Side-chain replacements in a minibinder against a DUF192 domain

The target was a DUF192 domain-containing protein from Actinomycetota, with this sequence: MREVRIVNLTRDSVLAEKAAVAETPGSRRRGLLGTDCLETGGGLLILPCRQVHTFGMRYPIDVVFVDESWAVRRVSHNMKPGRLGALVLSSRAVIELPAGRAMDTQTQAGDILDALPVRGRR

The starting design was a helical minibinder of 79 residues: MEEKVLNAFIELAKKSKDKKVAKEYLELGPKMKEVAKKNSELGQMTLNLIEDWERAGGQPSIEELLGILKEFYSQVESQ

Predicted structure:
């Protein structure tokens, strides 16, 4: 999977230094399954996506929903395993982060995000 | 699409050991069929939830999955 750096332009902060991009049907469905944790500075960008679940996961995550303009539509903090997330019909993509990351960056609805090249590559 | 959704709920009812849970799956199926008929994306999302549940080894339980699918239906109706 390719990787991107996810930033919060509104807060001048970094949500993820290296987020994997799940943009194929198989990768979107697999998500974070089979992993024990997200690395510090890691994440998963799922696109297109309007809802996630945590079936089969072993750790909680933060879930950030963004629309076509990369505006945050909803933040779900500390989503526990075995749950169905919110259905956000205006969402184009979902960003999954280590639990607590959205709060640490003060990321909230209305913030504008962006996906950039991973810093320090080549 | 809508027929695949209905059939998926029939199969969940067949897998349910509790007759009350099985009946609830059979009652929810036609409602989700109508959702899938109006919006094929929501129909596919329903099929994906069920398939992902199966890939997770039937966790959460089939009884808990019924609650989750009811919640999904409620979310769709509130939109």
């Amino acid at each position: 999977m390719r990787e991107v750096r996810i930033v919060n332009l509104t807060r001048d902060s970094v949500l993820a230094e290296k987020a994997a991009v799940a943009e194929t049907p198989g990768s979107r469905r697999r998500g974070l399954l089979g992993t024990d944790c997200l690395e510090t500075g890691g994440g998963l960008l799922i696109l297109p996506c309007r809802q996630v679940h945590t079936f089969g996961m072993r750790y909680p995550i933060d879930v950030v929903f963004v629309d076509e303009s990369w505006a945050v539509r909803r933040v779900s903090h500390n989503m526990k395993p075995g749950r169905l997330g919110a259905l956000v019909l205006s969402s184009r993509a979902v960003i999954e982060l280590p639990a607590g990351r959205a709060m640490d960056t003060q990321t909230q609805a209305g913030d504008i995000l962006d996906a950039l090249p991973v810093r320090g590559r080549r | 699409m809508e027929e695949k959704v209905l059939n998926a709920f029939i199969e969940l009812a067949k897998k349910s050991k509790d007759k009350k849970v099985a009946k609830e799956y059979l009652e929810l199926g036609p409602k989700m069929k109508e959702v899938a008929k109006k919006n094929s994306e929501l129909g596919q999302m329903t099929l994906n939830l069920i398939e992902d549940w199966e890939r997770a080894g039937g966790q959460p339980s089939i009884e808990e999955l019924l609650g989750i699918l009811k919640e999904f239906y409620s979310q769709v109706e509130s939109q």

The site lay mostly on target loops, which presented a polar stretch (Arg50, Gln51 and His53) and several hydrophobic side chains (Phe55, Leu84, Leu87 and Leu89). A neighboring target helix supplied Arg29. The starting binder met this surface with its third and fourth helices and the adjoining loops. All structures here were computed, and every change in binding reflects how a predictive model judged the variant's interface, with nothing measured. Each variant was built on the best design so far, the current lead, and compared with it.

Replacing Ile68 with Phe, in the binder's fourth helix, was predicted to boost binding. The isoleucine had rested against target Phe55 and Leu84, whereas the ring lay against Arg83 and Leu84. A broader nonpolar face may have covered this loop more fully. Nearby, binder Phe72 moved from Leu84 to Leu87, and binder Gln75 lost its contacts with Gln51 and Leu87, while binder Gln59 gained a hydrogen bond to the backbone of target Gly56. This variant became the current lead.

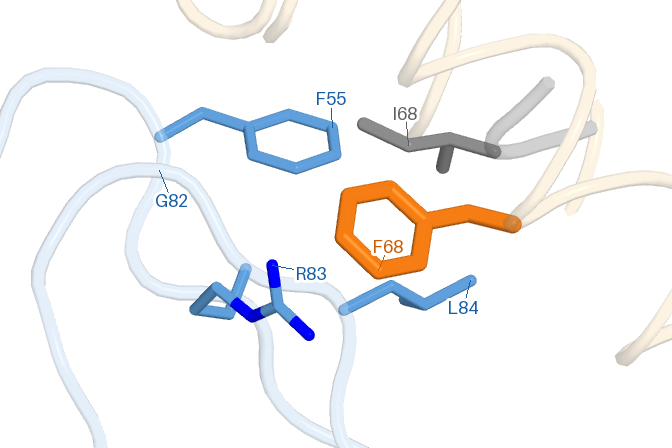
Ile68 to Phe beside target Phe55, Gly82, Arg83 and Leu84, with the old side chain in gray, the new one in orange and the target's residues in blue. These views use one predicted model apiece and draw its polar contacts as dashes; the text follows the consensus of the predictions, so the two can differ.

With Trp53 to Leu, in the third helix, the modelled interaction got stronger. Both side chains touched target Phe55, so the smaller one may simply have let the helices settle more comfortably. Consistent with that, binder Gln75 formed hydrogen bonds to target Gln51 and the Gly85 backbone, and binder Arg55 moved away from the like charge of target Arg29, although the Gln59 bond was lost. Leu53 was carried forward.

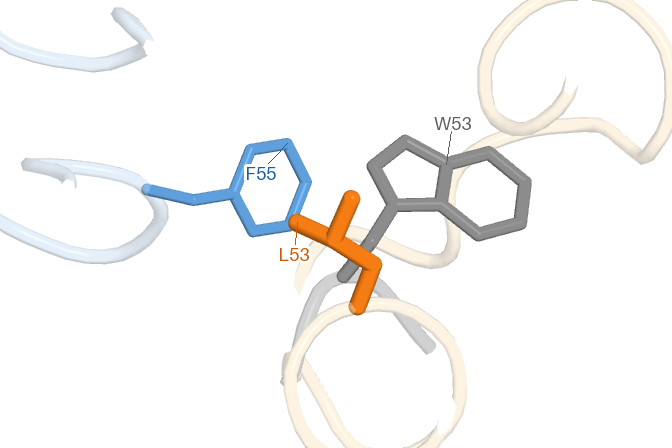
Trp53 to Leu, shown with target Phe55.

Met45 to Gln, also in the third helix, scored far below the current lead. The methionine had only grazed target Arg50, Gln51 and Leu87. The glutamine made a hydrogen bond to Gln51, but binder Glu41 stopped packing against Arg50. An amide gives up its bonds to water on entering an interface, and one new bond may not have repaid that cost. Met45 stayed.

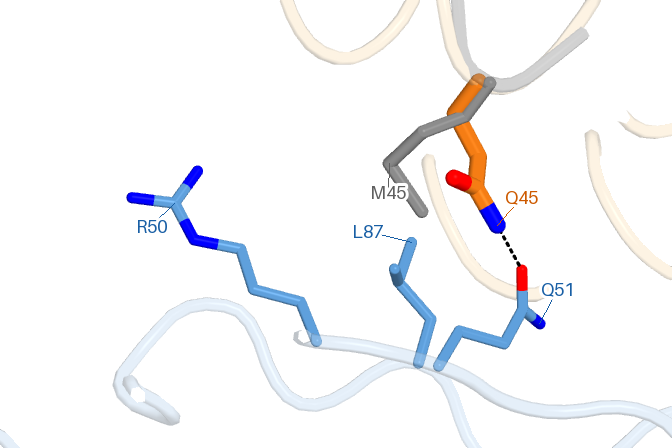
Met45 to Gln near target Arg50, Gln51 and Leu87.

One turn earlier in that helix, Leu42 to Tyr was strongly disfavored by the calculation. Tyrosine touched target Leu87 just as leucine had, but binder Gln75 lost its hold on that residue, and binder Arg55 again approached target Arg29. The larger ring may have disturbed the fit around Leu87, and it was not kept.

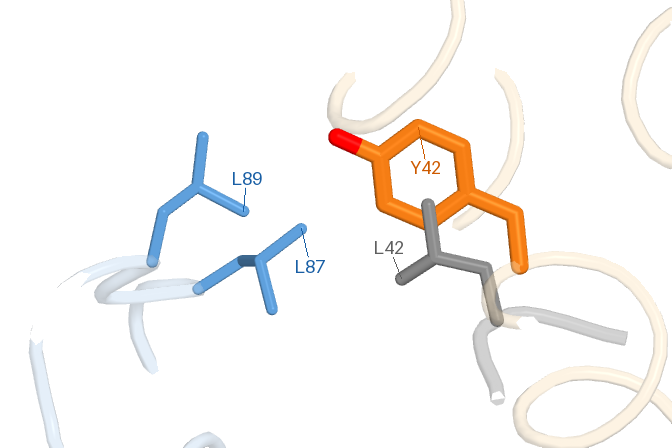
Leu42 to Tyr, with target Leu87 and Leu89.

Changing Phe72 to Leu in the fourth helix was predicted to diminish binding sharply. The ring had sat against target Gln51 and Leu87, while leucine made only glancing contact with them and with Leu84. Binder Gln75 also shifted its backbone hydrogen bond from target Gly85 to Leu87. Hydrophobic character alone seemed insufficient here without the reach of the ring, so Phe72 remained.

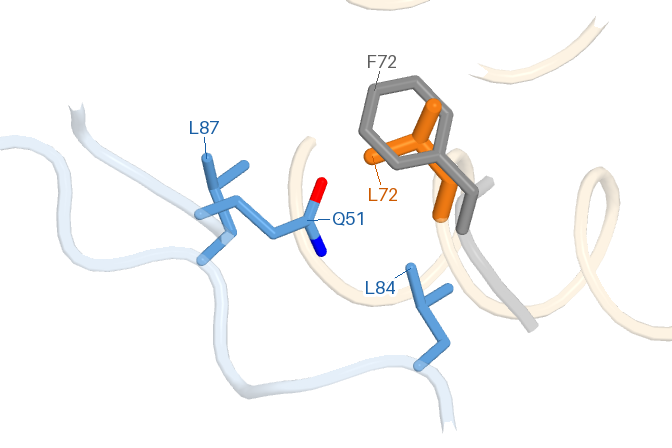
Phe72 to Leu among target Gln51, Leu84 and Leu87.

When Asp52 in the third helix became Tyr, the modelled interaction got much weaker. Aspartate had formed a salt bridge with target Arg29 and a hydrogen bond with His53. Tyrosine lay against target Leu33, His53 and Phe55 and bonded to the Phe55 backbone, but it made neither original polar link, and binder Asn48 let go of Arg29 too. The added surface apparently could not make up for a well-placed negative charge, and the aspartate was retained.

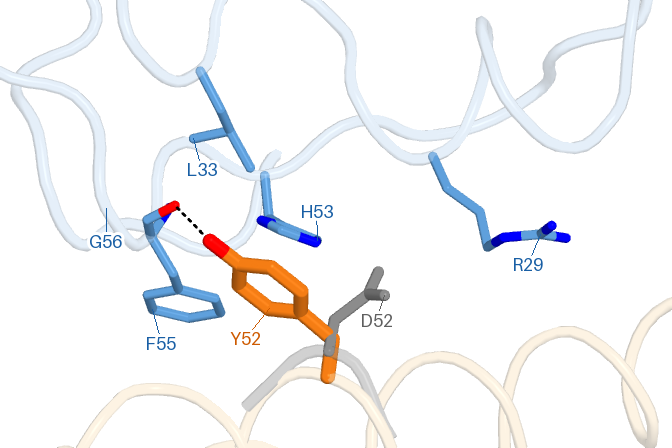
Asp52 to Tyr, surrounded by target Arg29, Leu33, His53, Phe55 and Gly56.

Leu42 to Phe scored far below the current lead. The ring kept leucine's contact with target Leu87 and added one with Leu89, so the contacts did not explain the drop. Since tyrosine had also fared badly, aromatic bulk seemed a likelier problem than the hydroxyl group. Leu42 was left in place.

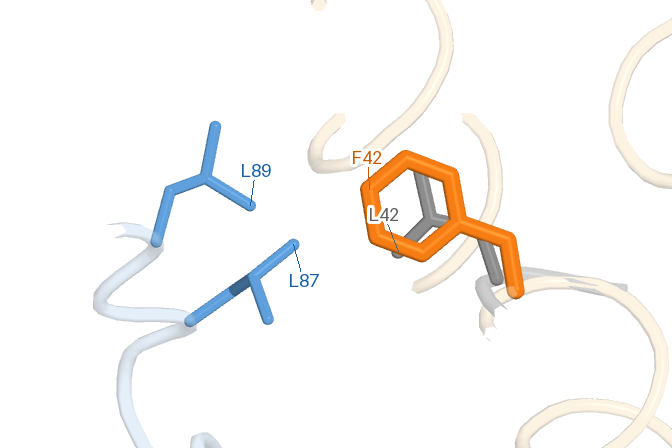
Leu42 to Phe, with target Leu87 and Leu89.

The calculation favored Leu65 to Met, in the fourth helix. Leu65 had touched target Phe55 in the starting design, but by this stage neither it nor its replacement made a lasting contact with the target. Flexible methionine may have eased packing within the binder, though the interface offered no direct explanation. Met65 joined the current lead.

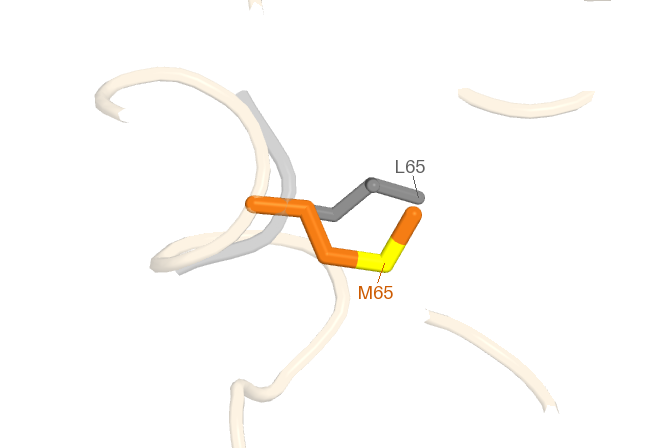
Leu65 to Met, with no target residue close enough to be drawn.

A variant combining Ile10 to Glu, Leu53 to Phe and Ala56 to Gly left predicted binding essentially unchanged. Position 10, in the first helix, and position 56, in the loop after the third, had no persistent target contact before or after. Phe53 met target Phe55 as leucine had. Binder Pro60 gained a contact with Phe55, while Asn48 lost its hydrogen bond to target Arg29. These effects may have cancelled, and none of the replacements was kept.

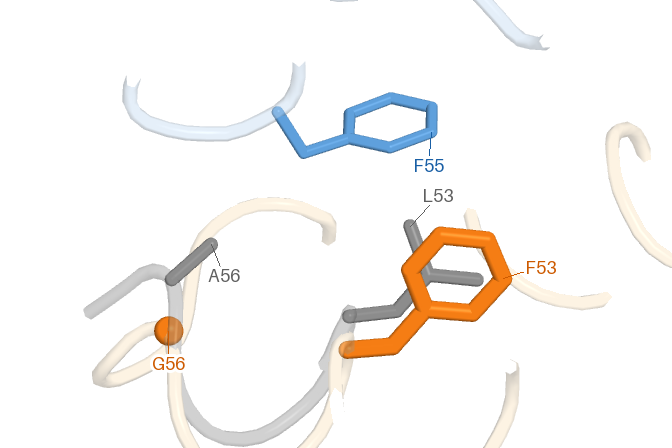
Leu53 to Phe and Ala56 to Gly, shown with target Phe55.

Together, Leu47 to Ile, Pro60 to Ile and Glu71 to Gln scored above the current lead. Position 47, in the third helix, had no steady contact with the target in either form. In the loop, Ile60 rested on target Phe55, which proline had only brushed, and binder Leu49 also regained contact with that ring. In the fourth helix, Gln71 kept the glutamate's packing against target Leu84 and added a hydrogen bond to its backbone, where an amide can donate as well as accept. Either local change could have helped, but no replacement was tested alone. All three were carried forward.

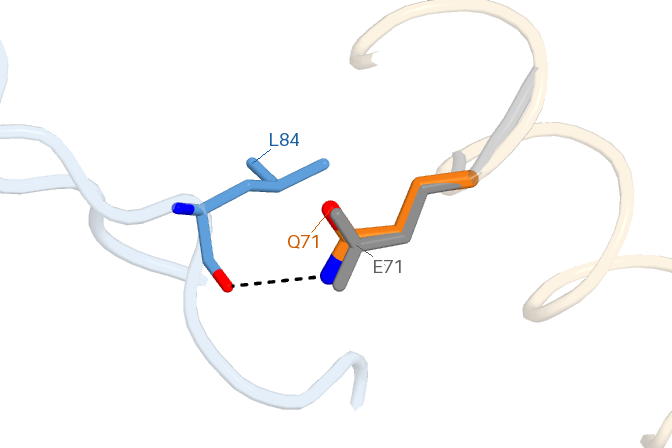
Glu71 to Gln beside target Leu84.

Gln75 to Leu, further along the fourth helix, made the modelled interaction far weaker. Leucine preserved the packing against target Leu87 but could not reproduce the hydrogen bonds to Gln51 and the Gly85 backbone. Binder Gln71 lost its bond to the Leu84 backbone as well. Despite its hydrophobic neighbors, this spot appeared to need a polar partner for the target loop, and Gln75 stayed.

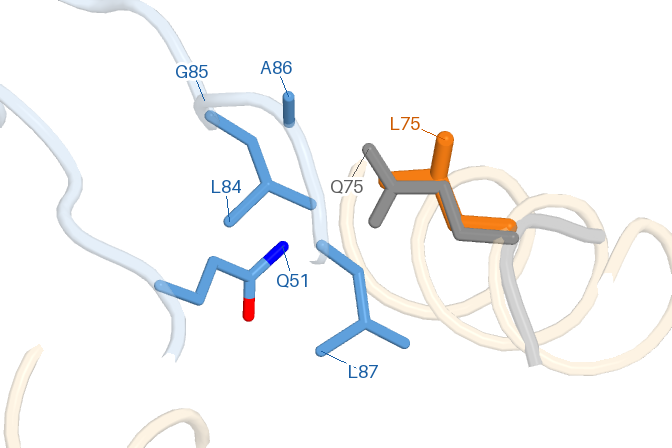
Gln75 to Leu, with target Gln51, Leu84, Gly85, Ala86 and Leu87.

The adjacent replacement, Val76 to Leu, was predicted to diminish binding. Valine had scarcely reached target Leu87, and leucine packed against it, so the contacts alone did not account for the result. As at position 42, extra bulk near Leu87 may have been hard to accommodate. The lead kept valine.

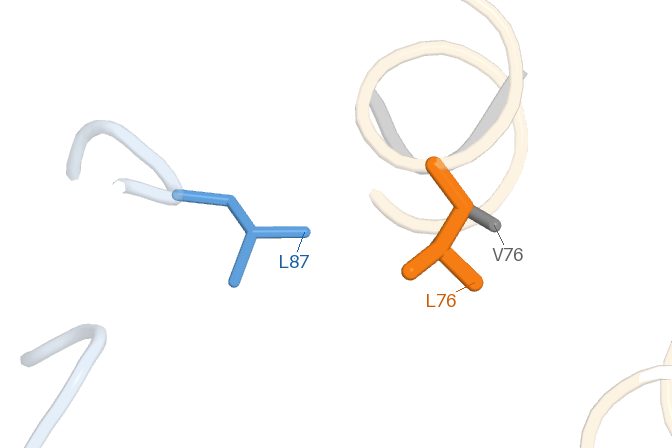
Val76 to Leu next to target Leu87.

Leu53 to Phe, now made on its own, was disfavored by the calculation. The contact with target Phe55 persisted, but binder Leu49 lost its own contact with that ring, and Asn48 disengaged from target Arg29. Asn48 had also lost its hydrogen bond in the earlier variant containing Phe53, where a different lead and accompanying replacements may have masked a cost. Taken with the result for tryptophan, this suggested that the compact leucine fitted better than an aromatic ring, and Leu53 remained.

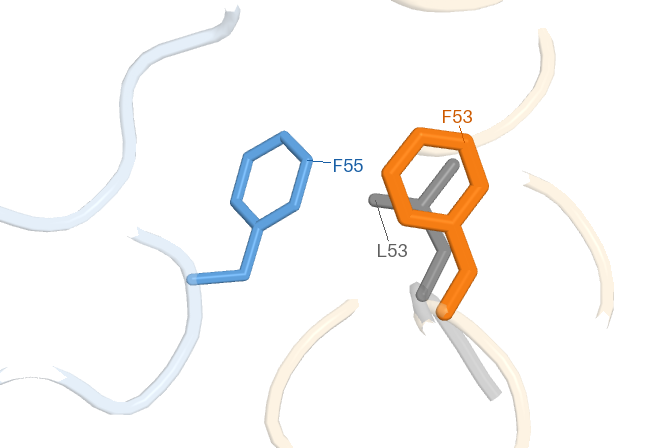
Leu53 to Phe, shown with target Phe55.

Leu49 to Ser, in the middle of the third helix, fell far below the current lead. Leucine had bridged target Phe55 and Leu84. With serine, the binder could not be placed reliably on the target, so no new contacts could be read. A small polar side chain probably left a gap in the hydrophobic center of the interface, and it was not adopted.

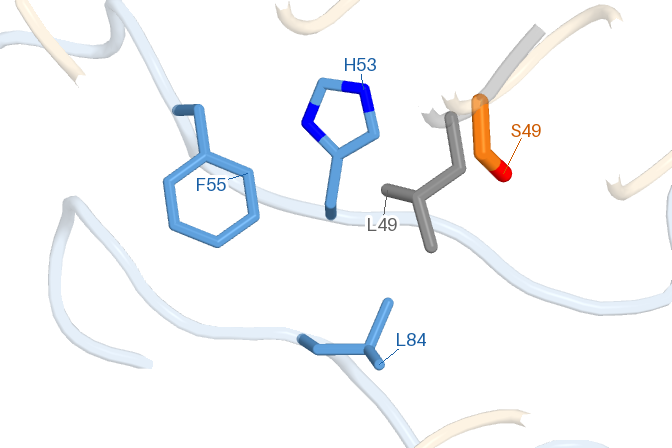
Leu49 to Ser near target His53, Phe55 and Leu84.

With Glu51 to Pro, the modelled interaction got weaker. Glutamate had formed a salt bridge with target Arg29, which proline hardly reached, and binder Asn48 no longer packed against that arginine. Proline also lacks the backbone hydrogen that sustains a helix, so lost charge and distortion of the third helix could both have contributed. Glu51 was retained.

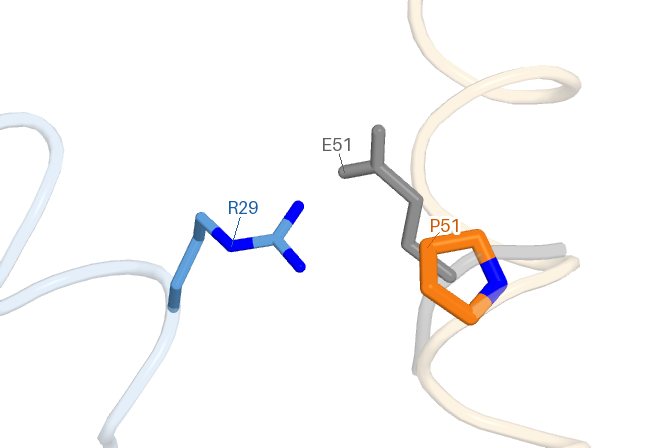
Glu51 to Pro beside target Arg29.

Making Phe68 to Trp, Phe72 to Tyr and Gln75 to Leu at once was predicted to diminish binding greatly. In the current lead, these fourth-helix residues covered target Phe55, Gln51 and Leu87 and bonded to the Gly85 backbone. The variant yielded no trustworthy binding arrangement. Leu75 had already been costly alone, so the result could not show whether the two larger rings were also harmful. None was carried forward.

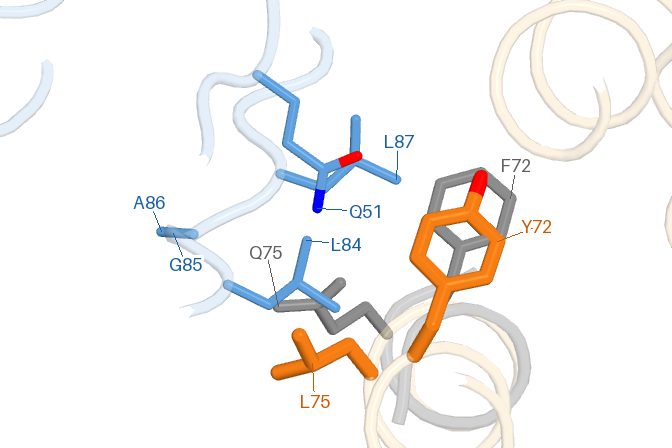
Gln75 to Leu and Phe72 to Tyr, with target Gln51, Leu84, Gly85, Ala86 and Leu87.

The best design overall carried Leu47 to Ile, Trp53 to Leu, Pro60 to Ile, Leu65 to Met, Ile68 to Phe and Glu71 to Gln. It scored far above the starting design, and its interface was predicted with confidence. Its sequence was: MEEKVLNAFIELAKKSKDKKVAKEYLELGPKMKEVAKKNSELGQMTINLIEDLERAGGQISIEEMLGFLKQFYSQVESQ

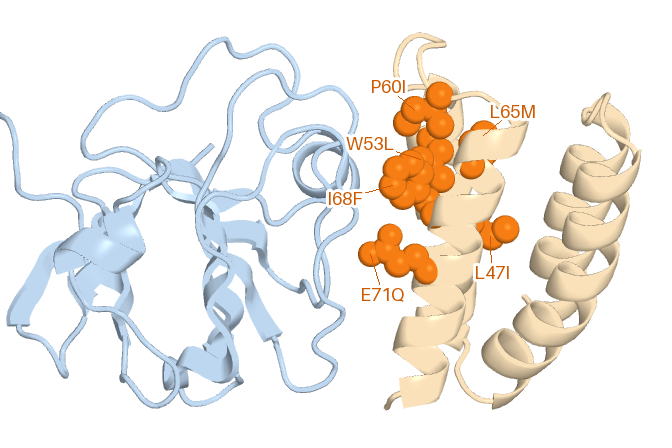
The whole final complex, with the target in pale blue, the binder in pale orange and the side chains that differ from the start as orange spheres.

For this target, the predictions favored a hydrophobic center with specific polar partners around it. Binder Leu49, Leu53, Ile60 and Phe68 enclosed target Phe55, with Leu49 also reaching Leu84, while the ring of Phe72 spanned Gln51 and Leu87. Target Arg29 was met by the acidic Glu51 and Asp52, supported by Asn48, and target Arg50 paired with binder Glu41. Along the target loop from Leu84 to Leu87, binder Gln71, Gln75 and Gln79 offered amides to the backbone, with Gln75 also bonding to Gln51. Methionine was preferred at binder positions 45 and 65, though it made little or no target contact.

The predictions argued against removing the acids facing Arg29, putting proline at position 51, making positions 45 or 49 polar, shrinking Phe72 or giving up the amide of Gln75. They also disfavored aromatic rings at positions 42 and 53 and added bulk at 76. A new contact was not enough in itself, and the calculation favored side chains that suited their part of the target while leaving the main salt bridges and hydrophobic center intact.